The target is a fungal peptidylprolyl isomerase.

Target sequence: MGVTVERLGGGDGQNFPKPGDKVTIHYSGTLKSNGNKFDASYDRNAPFTCTIGVGQVIKGWDEGVPQLSVGEKAKLHVTHDYAYGDRGFPPVIPAKSDLIFEVELLKIN

Starting nanobody, numbered sequentially along the chain: QVQLVESGGGLVQAGGSLRLSCAASGSIFSVAAEGWYRQAPGKQRELVAAISSKGEIEYADSVKGRFTLSRDNAKNTVYLQMNSLKPEDTAVYYCNVFNMIPYWGQGTQVTVSS

All the structures and outcomes we discuss are predictions, and none has been checked by experiment.

## Mutant 1: A33V and E56K

We begin with A33V in CDR1 and E56K in CDR2, and predicted affinity is lower. Valine settles against target Val92, which alanine only grazed, but Lys56 finds no stable partner. Binder Lys54 also loses its hydrogen bond to the backbone of target Lys37 and sits near that residue's positive charge, which may contribute. The starting sequence remains our working design.

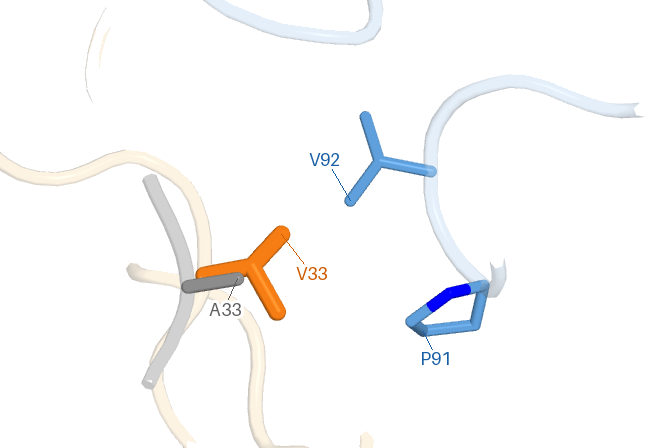
A33V near target Pro91 and Val92, with the old side chain gray, the new one orange and target residues blue. The close-ups each come from a single predicted structure, whose polar contacts are dashed; the description keeps to bonds found in a majority of the models.

## Mutant 2: A32I and M100L

A32I in CDR1 with M100L in CDR3 is expected to reduce affinity. Ile32 keeps alanine's partners, target Asp39 and Val92. Met100 occupies a hydrophobic pocket of target Tyr27, Phe48, Ile58, Trp61 and Phe101, and leucine misses Ile58. Perhaps its shorter, branched chain fits less well, though we cannot separate the two mutations.

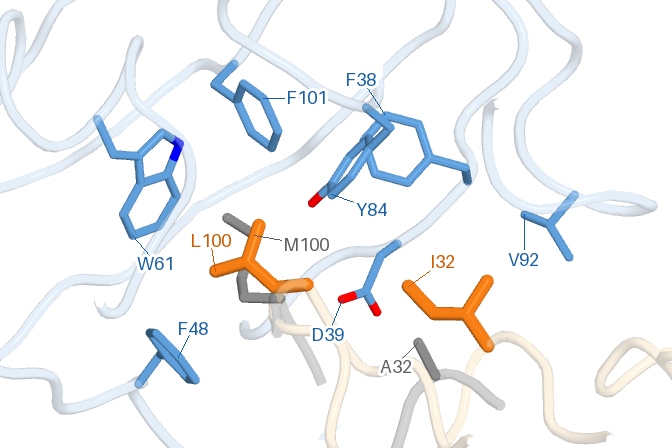
M100L and A32I among target Asp39, Phe48, Trp61, Val92 and Phe101.

## Mutant 3: A50P and F98Y

With A50P in CDR2 and F98Y in CDR3, the nanobody is much less likely to bind, by the model. Ala50 lay against target Pro91, and Phe98 against target Tyr84, Phe89 and Val92; now no reliable complex emerges. Proline could distort the binder's strand, or tyrosine's hydroxyl could be poorly accommodated.

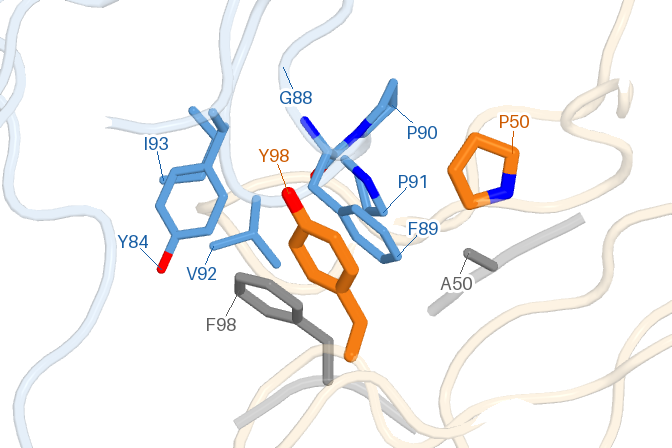
F98Y and A50P, overlaid on the earlier pose, near target Tyr84, Phe89, Pro91 and Val92.

## Mutant 4: V31L

V31L, alone in CDR1, is predicted to diminish binding. Valine only brushed target Arg44, and leucine makes no lasting contact. Meanwhile binder Ala32 leaves target Asp39, and binder Ala50 leaves target Pro91, suggesting that the longer side chain shifts the fit indirectly.

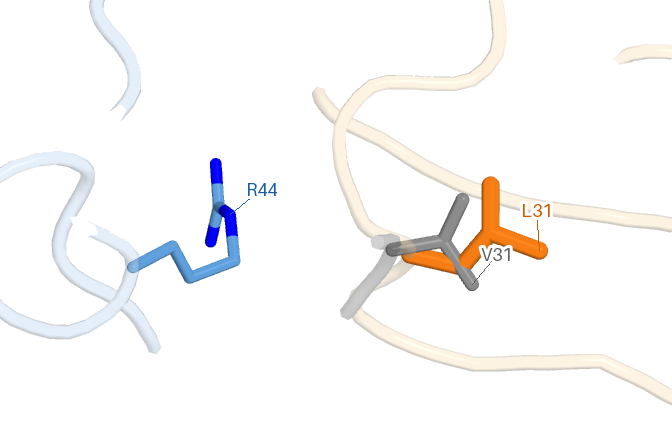
V31L beside target Arg44.

## Mutant 5: A32I and P102D

Now A32I comes with P102D in CDR3, and the pair is expected to enhance affinity. Ile32 still touches target Asp39 and Val92. Asp102 keeps proline's contact with target Phe89 and adds a salt bridge to target Arg87, whose hydrogen bond to the framework passes from Gln44 to Tyr37.

Pairing opposite charges is a plausible explanation, although neither mutation is tested alone. We carry both into the working design.

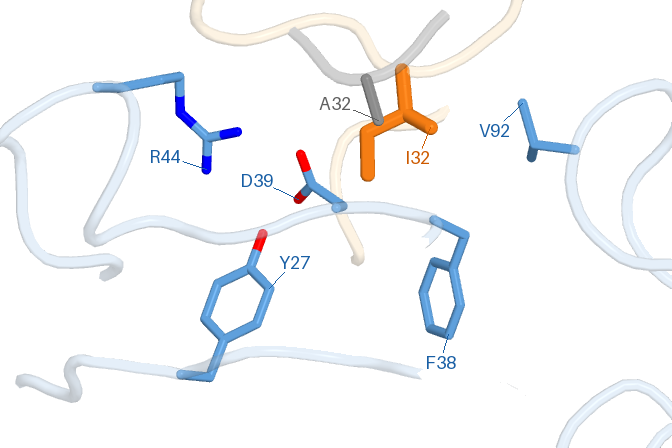
A32I near target Phe38, Asp39 and Val92.

## Mutant 6: S52V

For S52V in CDR2, predicted affinity is much lower. Serine rests on target Pro91, while valine reaches both Pro91 and Val92, so the contacts do not explain the loss. The CDR2 loop may need a small, polar residue here.

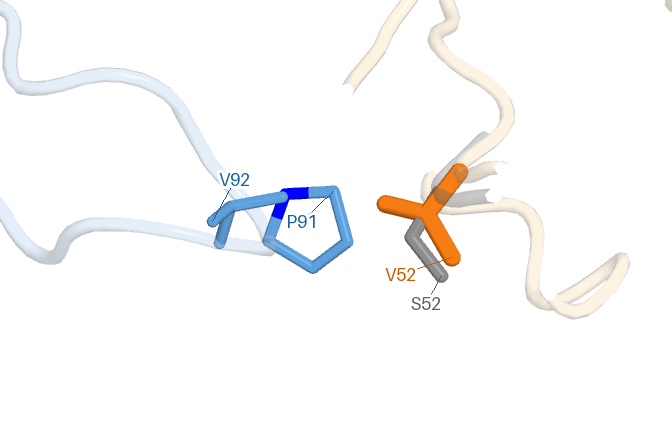
S52V beside target Pro91 and Val92.

## Mutant 7: I32P and N99P

I32P in CDR1 and N99P in CDR3 are predicted to diminish binding sharply. Ile32 met target Asp39 and Val92, and Asn99 only skimmed target Phe48, but the mutant has no dependable docking position. Proline restricts the backbone and removes its amide hydrogen, so either loop could be losing its shape.

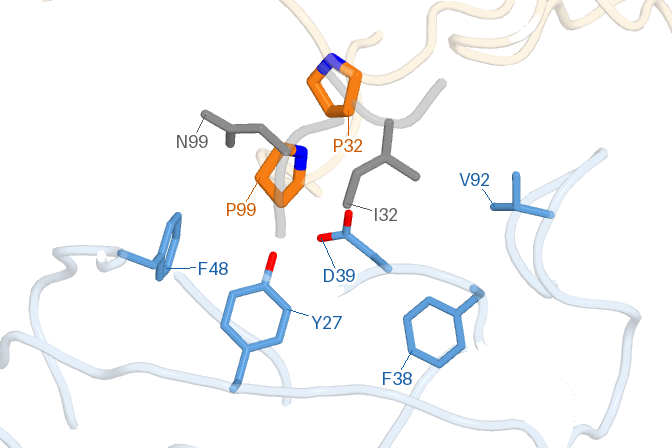
I32P and N99P, overlaid on the earlier pose, near target Asp39, Phe48 and Val92.

## Mutant 8: S52N and F98V

Combine S52N in CDR2 with F98V in CDR3, and the model finds binding far less likely. It cannot place this mutant with confidence. Valine probably cannot replace the ring that lay against target Tyr84 and Phe89, but replacing Ser52 beside target Pro91 is also suspect after mutant 6.

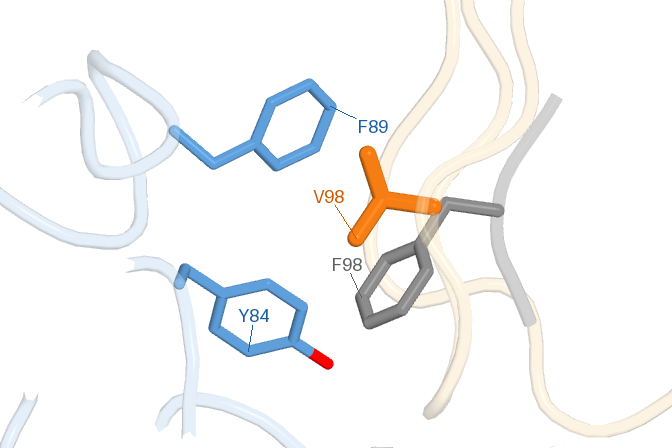
F98V with target Tyr84 and Phe89.

## Mutant 9: F98W

F98W in CDR3 is predicted to boost binding. Tryptophan keeps phenylalanine's contacts with target Tyr84 and Phe89, extends to Phe38, Val92 and Ile93, and forms a hydrogen bond with Tyr84.

This mutation comes alone, so we can credit it. The larger indole appears to fill a hydrophobic recess more completely while offering a hydrogen bond donor that phenylalanine lacks. Trp98 joins the working design.

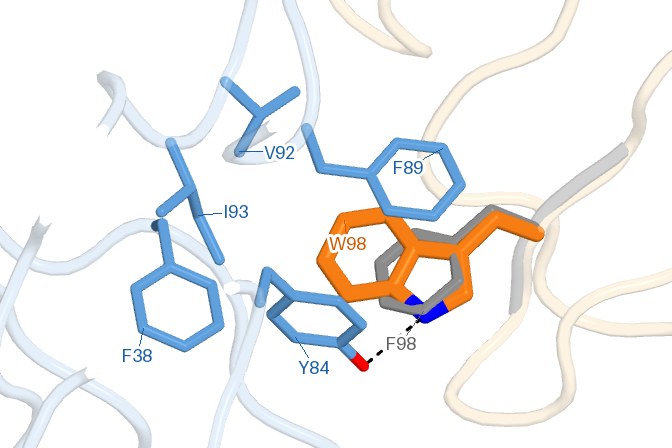
F98W among target Phe38, Tyr84, Phe89, Val92 and Ile93.

## Mutant 10: S30D

S30D in CDR1 leaves predicted affinity about the same. Serine's hydrogen bond to target Arg44 becomes a salt bridge. The cost of stripping water from the charges may cancel their extra attraction, and we keep Ser30.

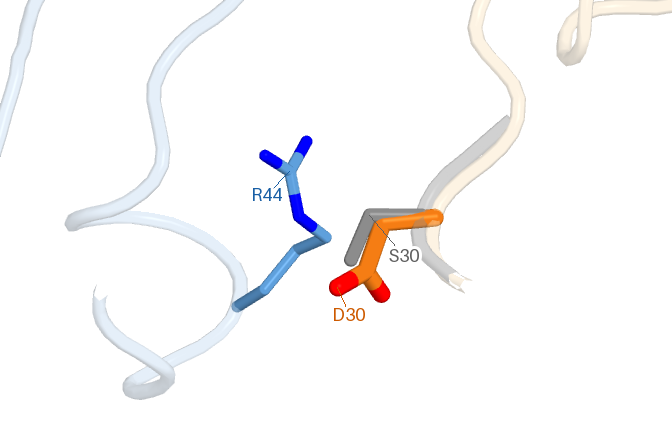
S30D beside target Arg44.

## Mutant 11: E56W and W98I

E56W in CDR2 together with W98I in CDR3 is expected to reduce affinity greatly. No convincing bound arrangement is found. Glu56 had only a glancing contact with target Pro91, whereas Trp98 filled the recess and bonded to target Tyr84. Losing the indole seems the likelier cause, though the bulk of Trp56 could also interfere.

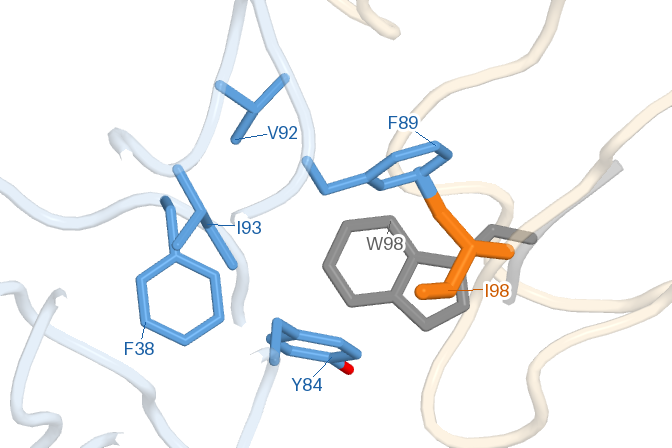
W98I with target Phe38, Tyr84, Phe89, Val92 and Ile93.

## Mutant 12: S30Y and I101W

Next come S30Y in CDR1 and I101W in CDR3, and predicted affinity is lower. Tyr30 preserves the hydrogen bond to target Arg44. Trp101 adds target Cys50 and Val57 to isoleucine's partners, Phe48 and Gln56. However, binder Trp98 loses its hydrogen bond to target Tyr84 and its contact with Val92, so the added bulk may be unseating a more valuable residue.

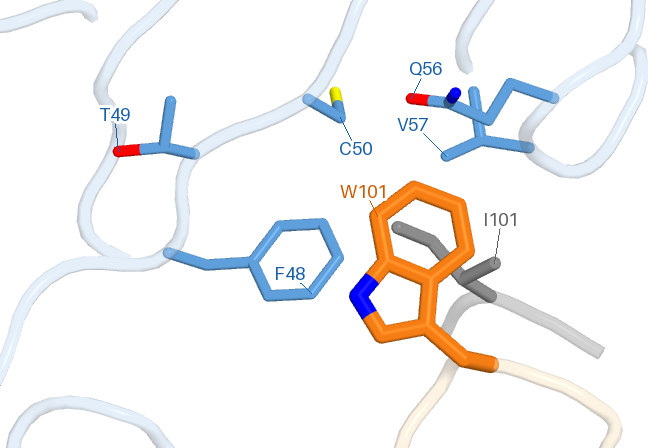
I101W near target Phe48, Cys50, Gln56 and Val57.

## Mutant 13: N96I and I101H

N96I and I101H, both in CDR3, make the nanobody much less likely to bind, by the model, which settles on no trustworthy pose. Asn96 touched target Phe89 and made a hydrogen bond to target Arg87 that isoleucine's side chain cannot supply. Histidine brings a polar ring to where Ile101 met target Phe48 and Gln56. Either could be responsible.

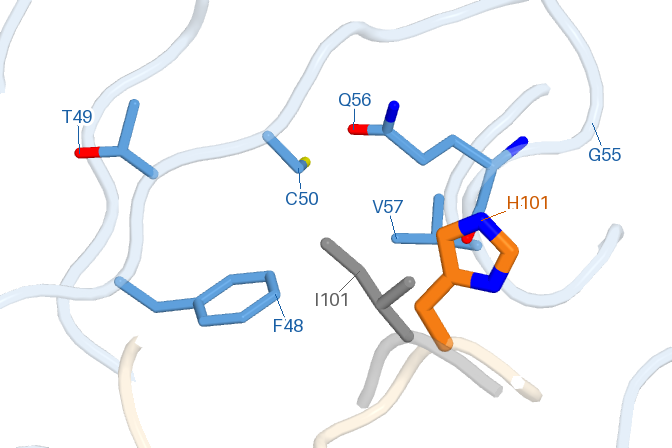
I101H near target Phe48, Gln56 and Val57.

## Mutant 14: A33V and E56K

We return to A33V in CDR1 and E56K in CDR2, and here the pair is expected to enhance affinity. Ala33 touched target Phe89; valine also reaches Pro91 and Val92. Lys56 lies against target Pro91, which glutamate scarcely reached, although binder Ile32 and Trp98 both give up target Val92.

Why does this differ from mutant 1? The working design has since acquired Ile32, Trp98 and Asp102, which may position the nanobody so that both new side chains meet the target's loop. We carry both mutations forward.

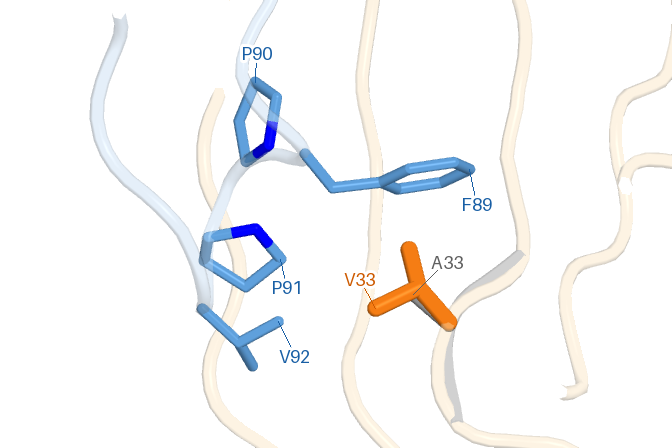
A33V with target Phe89, Pro90, Pro91 and Val92.

## Mutant 15: A50E and S52E

With A50E and S52E in CDR2, predicted affinity is far lower. Ala50 sat just within reach of target Pro90 and Pro91, and Ser52 rested on Pro91; the mutant yields no credible complex. Those prolines offer no positive charge, so the glutamates plausibly crowd the site and may repel each other.

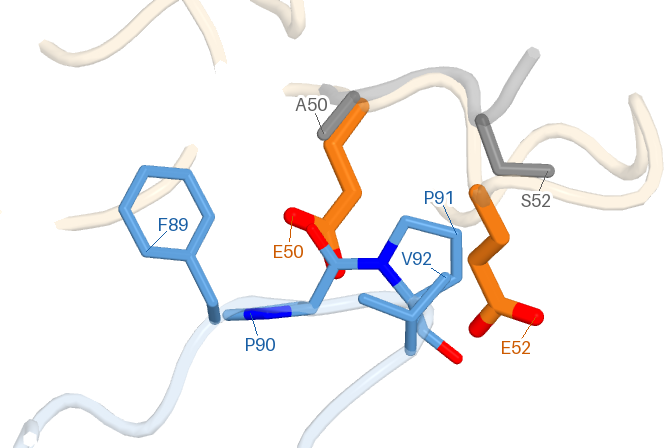
S52E and A50E, overlaid on the earlier pose, near target Phe89, Pro90, Pro91 and Val92.

## Mutant 16: S30L and D102R

S30L in CDR1 and D102R in CDR3 are predicted to diminish binding markedly. Leu30 touches target Arg44 but loses the hydrogen bond. Arg102 stays on target Phe89 but forfeits the salt bridge to target Arg87. That arginine leaves binder Tyr37, Asn96 and Trp104, bonding instead to binder Gln44 and the backbone of binder Arg45. Charge reversal probably dismantles this network, though Leu30 may share the blame.

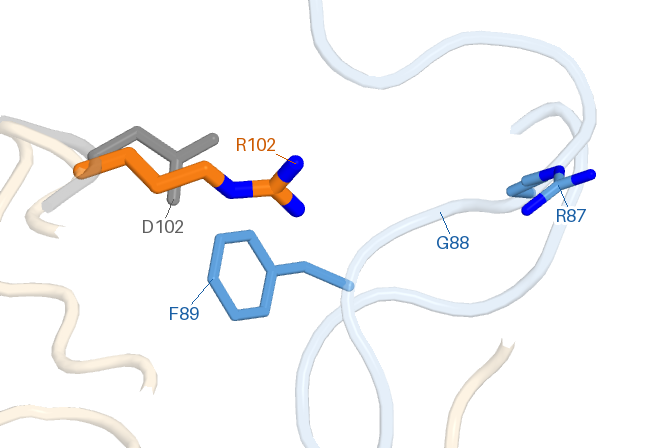
D102R near target Arg87, Gly88 and Phe89.

## Mutant 17: I51N

I51N in CDR2 leaves predicted affinity essentially unchanged. Both side chains are only marginally in contact with target Pro91, and binder Glu58 slips off that proline at no evident cost. We keep Ile51.

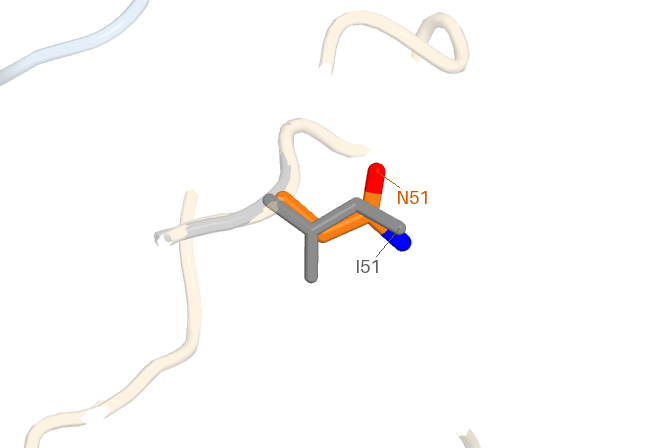
I51N, with no target residue close enough to be drawn.

## What this target wants

The best design overall is mutant 14, carrying A32I, A33V, E56K, F98W and P102D. Its interface is modelled with confidence, and its predicted affinity is far higher than at the start.

Final sequence: QVQLVESGGGLVQAGGSLRLSCAASGSIFSVIVEGWYRQAPGKQRELVAAISSKGKIEYADSVKGRFTLSRDNAKNTVYLQMNSLKPEDTAVYYCNVWNMIDYWGQGTQVTVSS

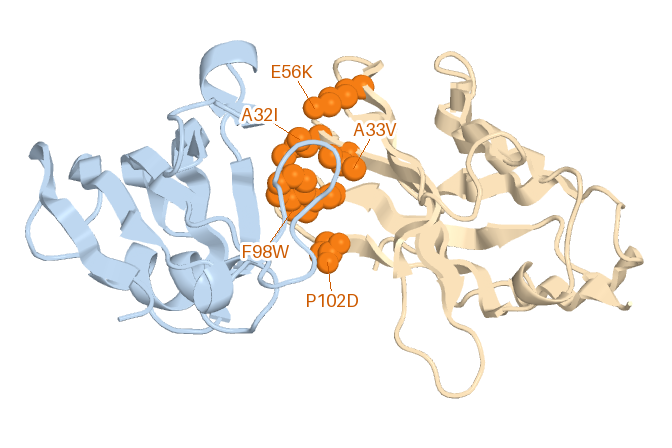
The final complex, with the target pale blue, the binder pale orange and side chains that differ from the start as orange spheres.

The predictions favor a hydrophobic CDR3 tip. Binder Trp98 has the clearest support, fitting among target Phe38, Tyr84, Phe89 and Ile93 with a hydrogen bond to Tyr84. Beside it, they favor keeping Met100 in the aromatic pocket and the moderately sized Ile101 against target Phe48 and Gln56.

For the target's arginines, they favor polar partners: binder Asp102, Asn96 and Tyr37 around Arg87, and serine or aspartate at binder position 30 for Arg44. Along the target's loop from Phe89 to Val92, they favor small residues at binder positions 50 and 52, with Val33 and Lys56 helping as a pair once Ile32, Trp98 and Asp102 are present.

They argue against leucine at binder position 31 and valine at 52. With less certainty, because these mutations came in pairs, they also discourage prolines at 32, 50 or 99, glutamates at 50 and 52, an aliphatic residue at 98, rings at 101 and a positive charge at 102.